The starting design is an antibody Fv that sits against a carrier domain-containing protein from Paracoccaceae, gripping it with two heavy-chain loops.

Target: MTTADEIEARILDLLSAKVKSETAVTRETNIVADTGLDSVSVMDFVLELEDEFDINIPLDRIAEVKTVADLAKAVQDLGKTS

Starting design: VH: EVQLQQSGPELVKPGASVKMSCKASGYILFLGAINWVKQSHGKSLEWIGRIEAEDDEAFYNQKFKGKATLTVDKSSRTAHMELRSLTSADSALYFCVRKKNTRRRFNYYWGQGTTVTVSS VL: DILLTQSPAILSVSPGERVSFSCRASQSISNYLHWYQQRTNGSPRLVIKYASQLNSGIPSRFSGSGSGTDFTLSINSVESEDIADYYCQQDLDIELTFGGGTKLEIK

Here is the predicted structure of the unmutated complex.
């Protein structure tokens, strides 16, 4: 399993824990539009992700992210520079 | 929760080298900064150095330059410290220490330590 | 180099007493001063971070104060489980520096 695959799998696990059990999440899932999470829950998810990966995600980078795949790429990039 | 597991005790002869390991738990994907600390029998704690795992940059306490070499294997998420030209003064307990410093979490996580005994 | 000086070397107290541990830095380190407890045969564990913040899981009888060069760790009412060595540590910059430690004993 590659580091990129591990990052994506970990993000999916964290997101699944935040959404209702009937909501399926995939690498294509839009984190805001497809999950029904309110802003507090989205913030909590982002903070958990930062803690999970020991990174700090700039707000402008978060604003660019739409899907799980986008977020995984951002995490991978930030992990290499931290 | 156990973040770091260090290799077992080492009994070595004067003049030899020893290489010890510090392996991160599987859920830790980015090692970040791994510090190494020596604890002598007098219980004093001395910082040896730090390695930034993701860019392989190491920083050393001047006292340990030439004595210690810090490396990392990113694929196994394992940090290593090699001590060379061992003397009885190198007999000690050696810790690896991982700093966590995110927006809402701050801690220092210590391994269990590796005992090095240099035979007289 | 930033030196940390802990005093006294040994504190010997009765259960229930209040104790204070002193740490002095050779130059200002702002609040970048952390306190550790190390029990016999154990690894150091973080008790107080950033001079005054209680770490998760540490009993509320522990507190920290100070900034700049003079720092204090306090235990309001000592319990037998508090018998340990206590260290201050700074991380203002890249290098970590530790104090020489203070041993807490029960008389």
């Amino acid at each position: 399993m590659t580091t990129a695959d591990e990052i994506e799998a970990r993000i999916l696990d964290l997101l699944s824990a935040k959404v209702k059990s009937e909501t399926a999440v995939t690498r294509e899932t839009n984190i805001v539009a497809d999950t029904g999470l309110d802003s507090v829950s989205v913030m909590d998810f982002v903070l958990e992700l930062e803690d999970e990966f020991d990174i700090n995600i700039p707000l402008d980078r978060i604003a660019e992210v739409k899907t799980v795949a986008d977020l995984a790429k951002a995490v991978q990039d930030l992990g290499k520079t931290s | 929760e156990v973040q770091l597991q260090q290799s077992g005790p080492e009994l070595v002869k004067p003049g030899a080298s020893v290489k010890m390991s510090c392996k991160a738990s599987g859920y830790i994907l980015f090692l970040g900064a791994i510090n190494w600390v020596k604890q002598s029998h007098g219980k004093s704690l001395e910082w040896i150095g730090r390695i930034e795992a993701e860019d392989d940059e190491a920083f050393y306490n001047q006292k340990f330059k030439g004595k210690a070499t810090l490396t990392v294997d990113k694929s196994s998420r394992t940090a290593h410290m090699e001590l060379r030209s061992l003397t009885s003064a190198d007999s000690a307990l050696y810790f690896c220490v991982r700093k966590k410093n995110t927006r809402r979490r701050f801690n220092y996580y210590w391994g269990q330590g590796t005992t090095v005994t240099v035979s007289s | 180099d930033i030196l940390l000086t802990q005093s006294p070397a040994i504190l010997s107290v009765s259960p229930g007493e209040r104790v204070s541990f002193s740490c002095r830095a050779s130059q200002s380190i702002s609040n970048y001063l952390h306190w550790y407890q190390q029990r016999t045969n154990g690894s150091p564990r973080l008790v107080i971070k950033y001079a005054s913040q209680l770490n998760s899981g540490i009993p509320s009888r522990f507190s920290g104060s100070g900034s700049g060069t003079d720092f204090t760790l306090s235990i309001n009412s000592v319990e037998s489980e508090d018998i340990a060595d206590y260290y201050c540590q700074q991380d203002l910059d890249i290098e970590l520096t530790f104090g020489g430690g203070t041993k807490l004993e029960i008389k």

Residues are numbered sequentially along each chain. In CDR-H1, heavy-chain L29 and F30 lie on a largely hydrophobic patch around target I7 and F53. In CDR-H3, heavy-chain R98, K100, R103, R104 and R105 form salt bridges across target D44, E50, D51 and D54. The light chain makes no notable contact. Every structure and outcome here comes from computational prediction, and none from a laboratory measurement.

What happens with heavy-chain F30→T? Predicted binding is about the same. The small threonine gives up the ring's packing on target F53 and G79, but the pose shifts and heavy-chain Y27 settles against target R10, E52 and F53, perhaps compensating. The starting design remains the current lead.

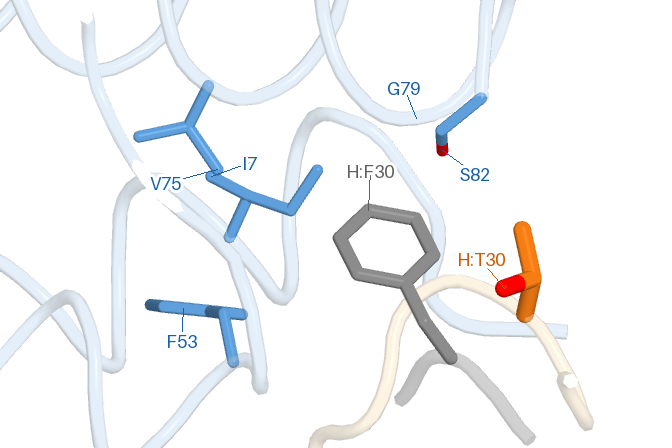
Heavy-chain F30→T near target I7, F53 and G79, with the old side chain gray, the new one orange and target residues blue. Only one of the repeated predictions is pictured each time, with dashes for its possible hydrogen bonds; the description keeps to bonds found in a majority of the models.

How does heavy-chain F30→Y compare? The predicted effect is neutral, and the change is not kept. Tyrosine adds just a hydroxyl, yet it leaves target F53 and G79 and only grazes D54 and I55. Again the pose moves and heavy-chain Y27 comes into contact, possibly masking the loss.

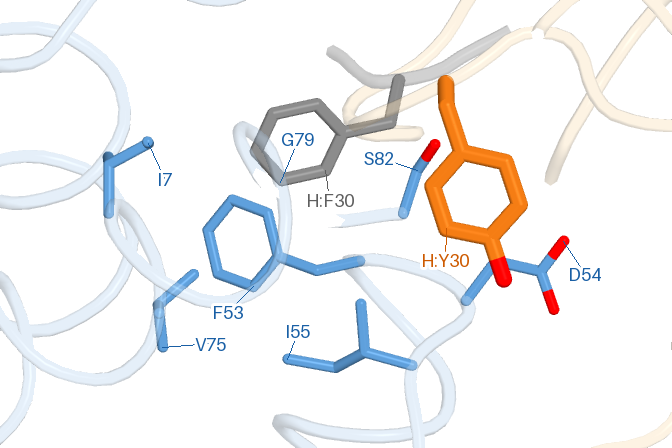
Heavy-chain F30→Y with target F53, D54, I55 and G79.

What does heavy-chain L29→W do? This design is predicted to bind better and becomes the current lead. Tryptophan keeps leucine's contacts with target E6, I7 and F53, extends to R10 and E52, and hydrogen-bonds to E52. A broad ring with an NH donor seems well suited to a hydrophobic patch with a charged rim.

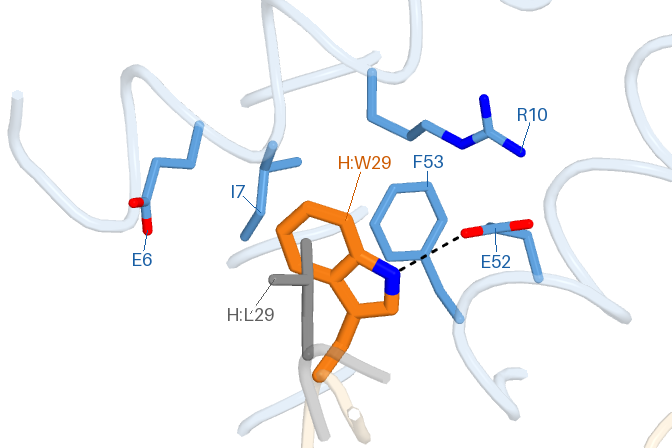
Heavy-chain L29→W with target E6, I7, R10, E52 and F53.

What if heavy-chain F30→Y, G32→Y and R104→K come together? The predicted effect is strongly negative, and all three are dropped. In the current lead, heavy-chain F30 nestles among target I7, F53, I55, V75 and G79, G32 brushes target S82, and R104 pairs with target D51. The new design yields no reliable pose, so no single change can be blamed.

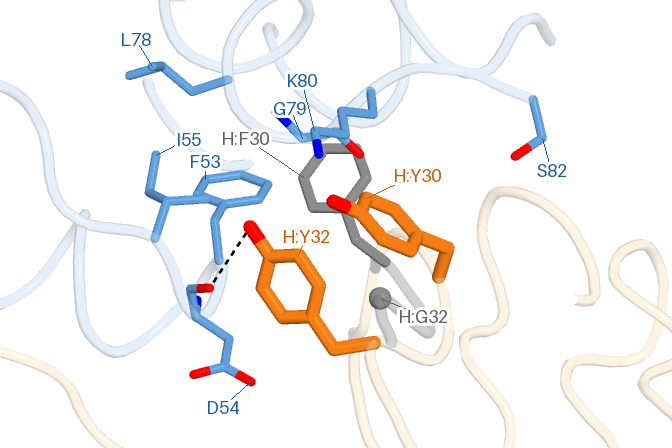
Heavy-chain F30→Y and G32→Y near target F53, I55, G79 and S82.

How does heavy-chain R98→Y fare? It is predicted to weaken binding and is set aside. Tyrosine still touches target D54 and hydrogen-bonds to it, but cannot replace arginine's salt bridge. The missing charge is a likely cause, though heavy-chain W29 and F30 also lose some packing.

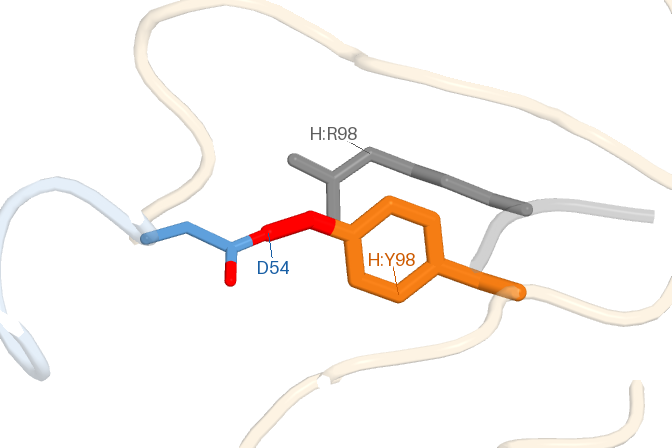
Heavy-chain R98→Y beside target D54.

What follows from heavy-chain R104→Y? The design is predicted to bind far worse, so arginine stays. Tyrosine still rests on target L47 but loses the hydrogen bond to its backbone and the salt bridge with D51. Heavy-chain K100 picks up that acid, apparently without making good the loss.

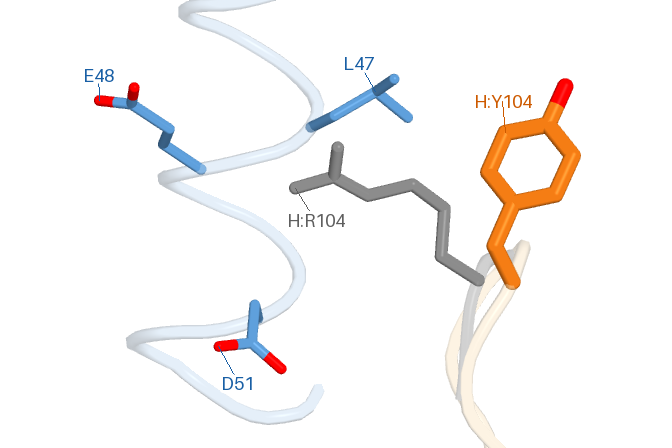
Heavy-chain R104→Y with target L47, E48 and D51.

What about heavy-chain G32→K? The predicted effect is positive, and the change joins W29 in the current lead. Where glycine only skims target S82, lysine hydrogen-bonds to the backbone of target D54 and T81, and heavy-chain E52 gains a hydrogen bond to target S82. A long, flexible donor probably helps by reaching carbonyls that glycine cannot.

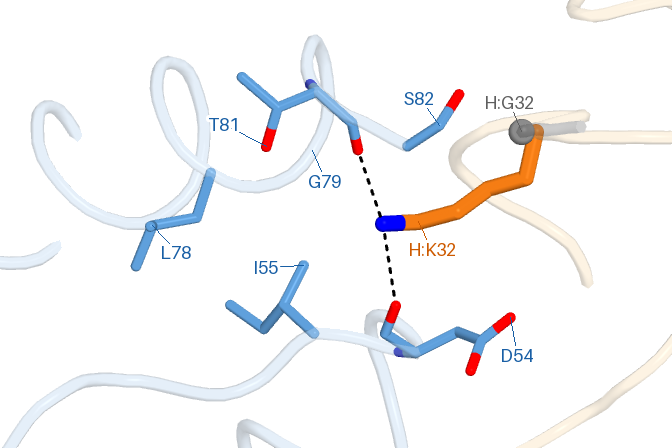
Heavy-chain G32→K with target D54, T81 and S82.

What comes of heavy-chain I28→R? This design is predicted to bind worse and is not adopted. Isoleucine has no lasting contact with the target, whereas arginine forms a salt bridge with target E52 but also approaches target R10. Repulsion between the positive charges may offset the new pairing.

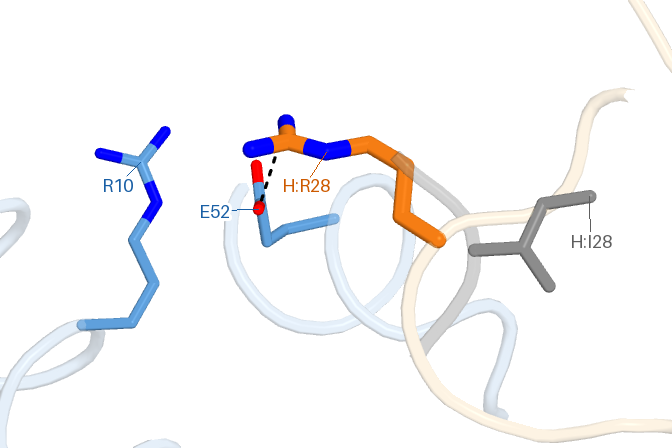
Heavy-chain I28→R with target R10 and E52.

How does heavy-chain T102→S affect the design? Predicted binding hardly moves, and the current lead stands. Serine preserves the hydrogen bond to target D51 while its packing moves from D54 to E50. Nearby hydrogen bonds rearrange, and threonine's methyl group appears dispensable.

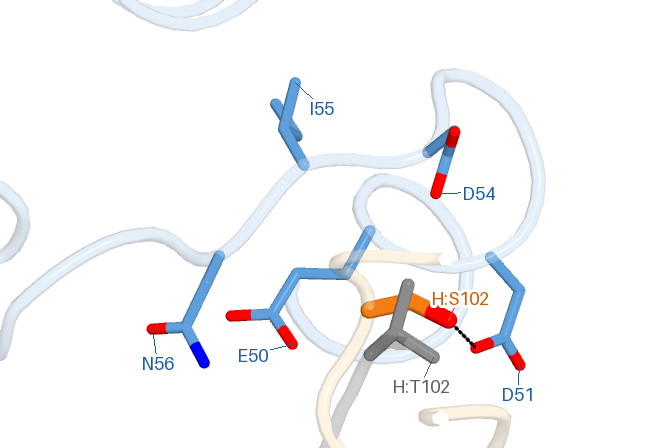
Heavy-chain T102→S with target E50, D51 and D54.

What happens on reverting heavy-chain W29→L? The reversal is predicted to weaken binding, so tryptophan is retained. Leucine still covers target E6, I7 and F53 but loses R10 and E52, including the hydrogen bond. This supports the idea that tryptophan's advantage lies in reaching the rim.

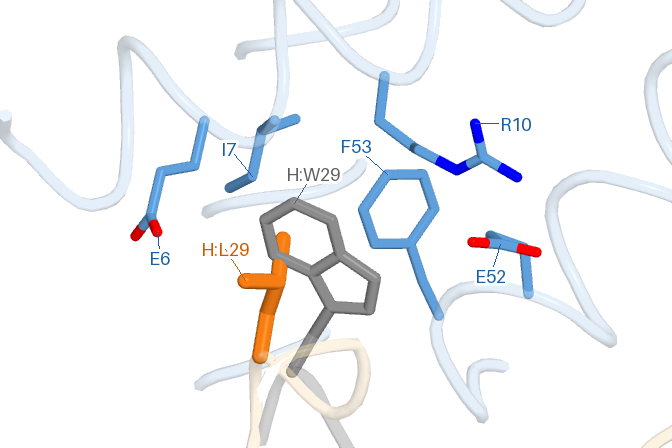
Heavy-chain W29→L with target E6, I7, R10, E52 and F53.

What do heavy-chain Y27→D, F30→I and K32→T do together? The design is predicted to bind much worse and is discarded. Aspartate puts a negative charge near target E52, isoleucine touches target E6 and I7 but not F53, V75 or G79, and threonine loses lysine's hydrogen bonds. The pose shifts, pulling heavy-chain W29 off target E6, I7 and R10. Any of the changes could contribute.

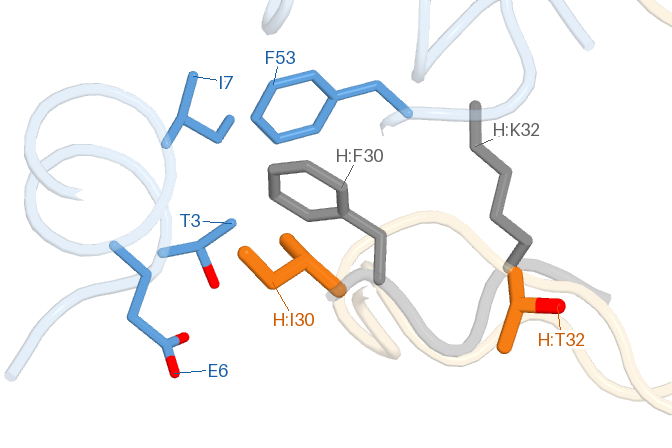
Heavy-chain F30→I and K32→T near target E6, I7 and F53, with the old binder laid onto the new pose.

What is the effect of heavy-chain R105→K? Binding is predicted to stay about level, leaving the current lead in place. Lysine still lies against target D51 but loses arginine's salt bridge. That bridge may matter little because heavy-chain R104 also engages D51.

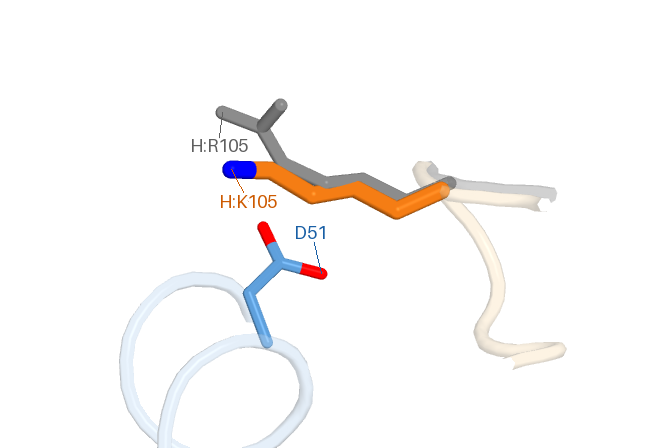
Heavy-chain R105→K beside target D51.

What if heavy-chain I28→R, T102→S and R105→K are combined? Together they are predicted to strengthen binding, and all three enter the current lead. Arginine again pairs with target E52 near R10, and lysine rests on target D51. Serine lies against target E50 and D51, hydrogen-bonds to D51, and bonds to D54 through its own backbone. Heavy-chain F30 and K32 also gain contacts, while some hydrogen bonds elsewhere disappear. None of these changes helps alone, and the contacts do not clearly explain their joint benefit.

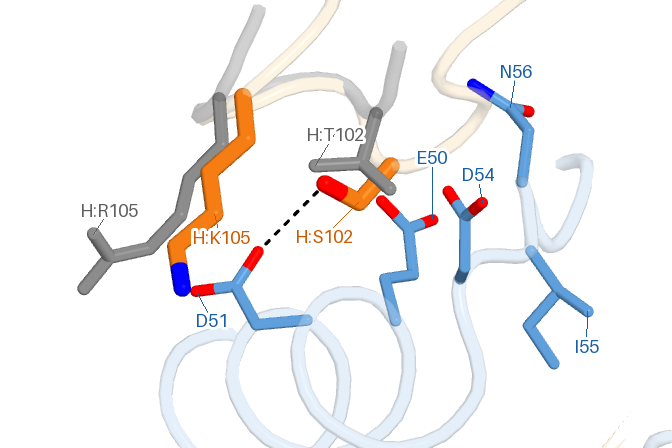
Heavy-chain T102→S and R105→K with target E50, D51 and D54.

How does heavy-chain R104→Y fare in this new setting? The predicted effect is again strongly negative, and the change is rejected. Tyrosine keeps target L47 but loses both packing and the salt bridge at D51. Heavy-chain K105 now pairs with that acid, yet a neighbouring lysine seems a poor substitute for arginine here.

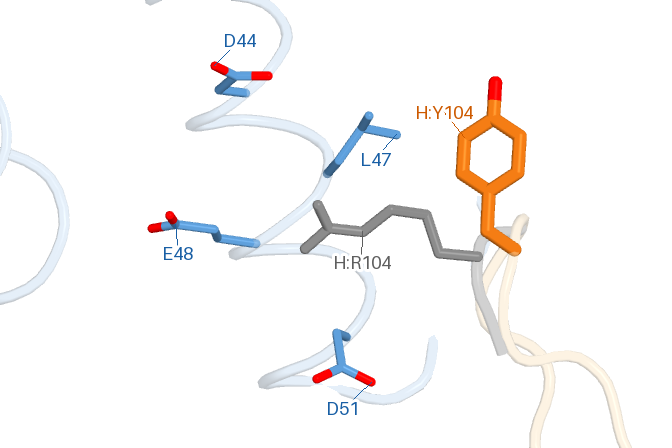
Heavy-chain R104→Y with target D44, L47, E48 and D51.

What results from heavy-chain L31→I, E52→T and S102→D? This design is predicted to bind far worse, so none is carried forward. Isoleucine loses a faint contact with target S82, and threonine, in CDR-H2, leaves target T81 and just grazes K80. Aspartate sits close to target D51 and D54, and heavy-chain R104 lets go of D51. Repulsion among the acids is plausible, but this design does not isolate it.

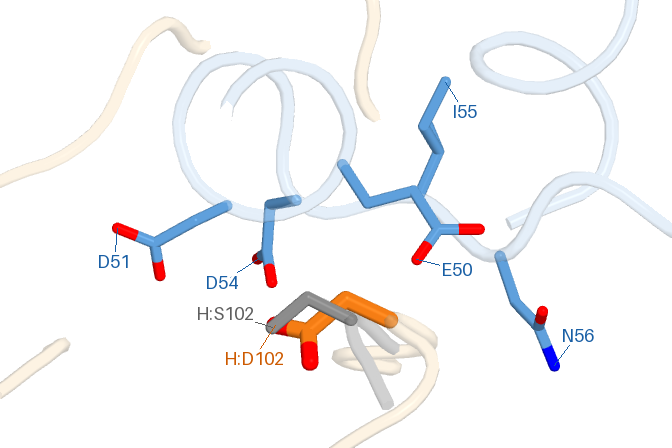
Heavy-chain S102→D with target E50, D51 and D54.

What does heavy-chain R103→W do? It is predicted to weaken binding sharply, and arginine is kept. Arginine lies along target L47 and E50, forms a salt bridge with E50 and hydrogen-bonds to the I57 backbone. Tryptophan makes only glancing contact with target E50, I55 and N56, suggesting that bulk cannot replace charge and flexible reach here.

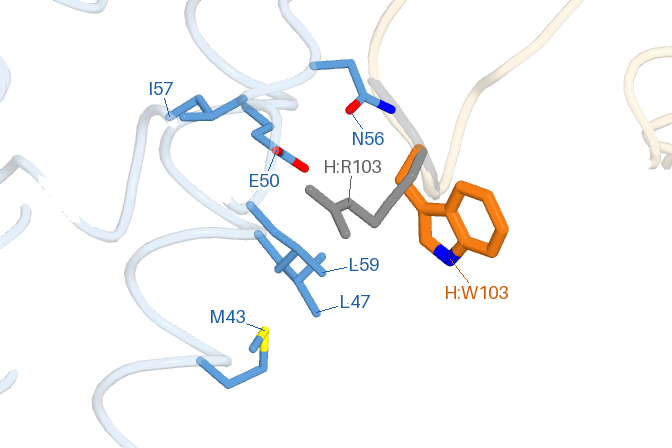
Heavy-chain R103→W with target L47, E50, N56 and I57.

The best design overall carries heavy-chain I28→R, L29→W, G32→K, T102→S and R105→K. It is predicted to bind far better than the starting design, with a confidently modelled interface.

Final design: VH: EVQLQQSGPELVKPGASVKMSCKASGYRWFLKAINWVKQSHGKSLEWIGRIEAEDDEAFYNQKFKGKATLTVDKSSRTAHMELRSLTSADSALYFCVRKKNSRRKFNYYWGQGTTVTVSS VL: DILLTQSPAILSVSPGERVSFSCRASQSISNYLHWYQQRTNGSPRLVIKYASQLNSGIPSRFSGSGSGTDFTLSINSVESEDIADYYCQQDLDIELTFGGGTKLEIK

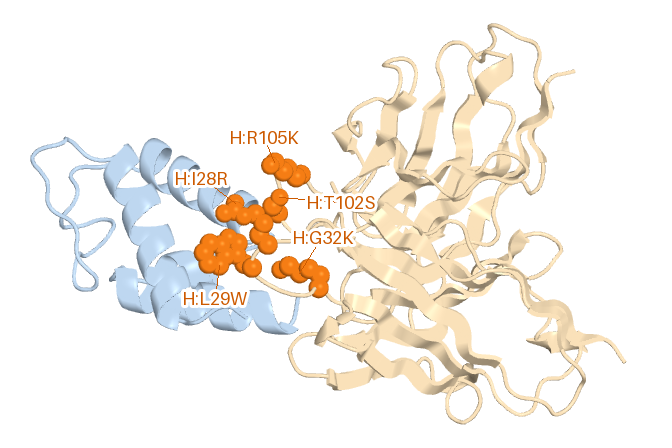
The whole final complex, with the target pale blue, the binder pale orange and side chains that differ from the start as orange spheres.

For this target, the predictions favor aromatic cover on the hydrophobic patch and positive charge along the acidic stretch. On the patch, they favor tryptophan at heavy-chain 29, spanning target I7 and F53 and reaching E52. Phenylalanine fits beside it at 30, although threonine and tyrosine are tolerated in the starting design with a shifted pose. Lysine at heavy-chain 32 supplies a donor for the target backbone around D54.

Along the acidic stretch, the predictions favor arginines at heavy-chain 98, 103 and 104, facing target D54, E50 and D51 respectively. Heavy-chain 102 accepts serine or threonine, and 105 either arginine or lysine. Arginine at heavy-chain 28 is favored only alongside S102 and K105. The changes to avoid are aromatic replacements for the arginines at 98, 103 and 104, a return to leucine at 29 and, more tentatively, new acids facing the target's own.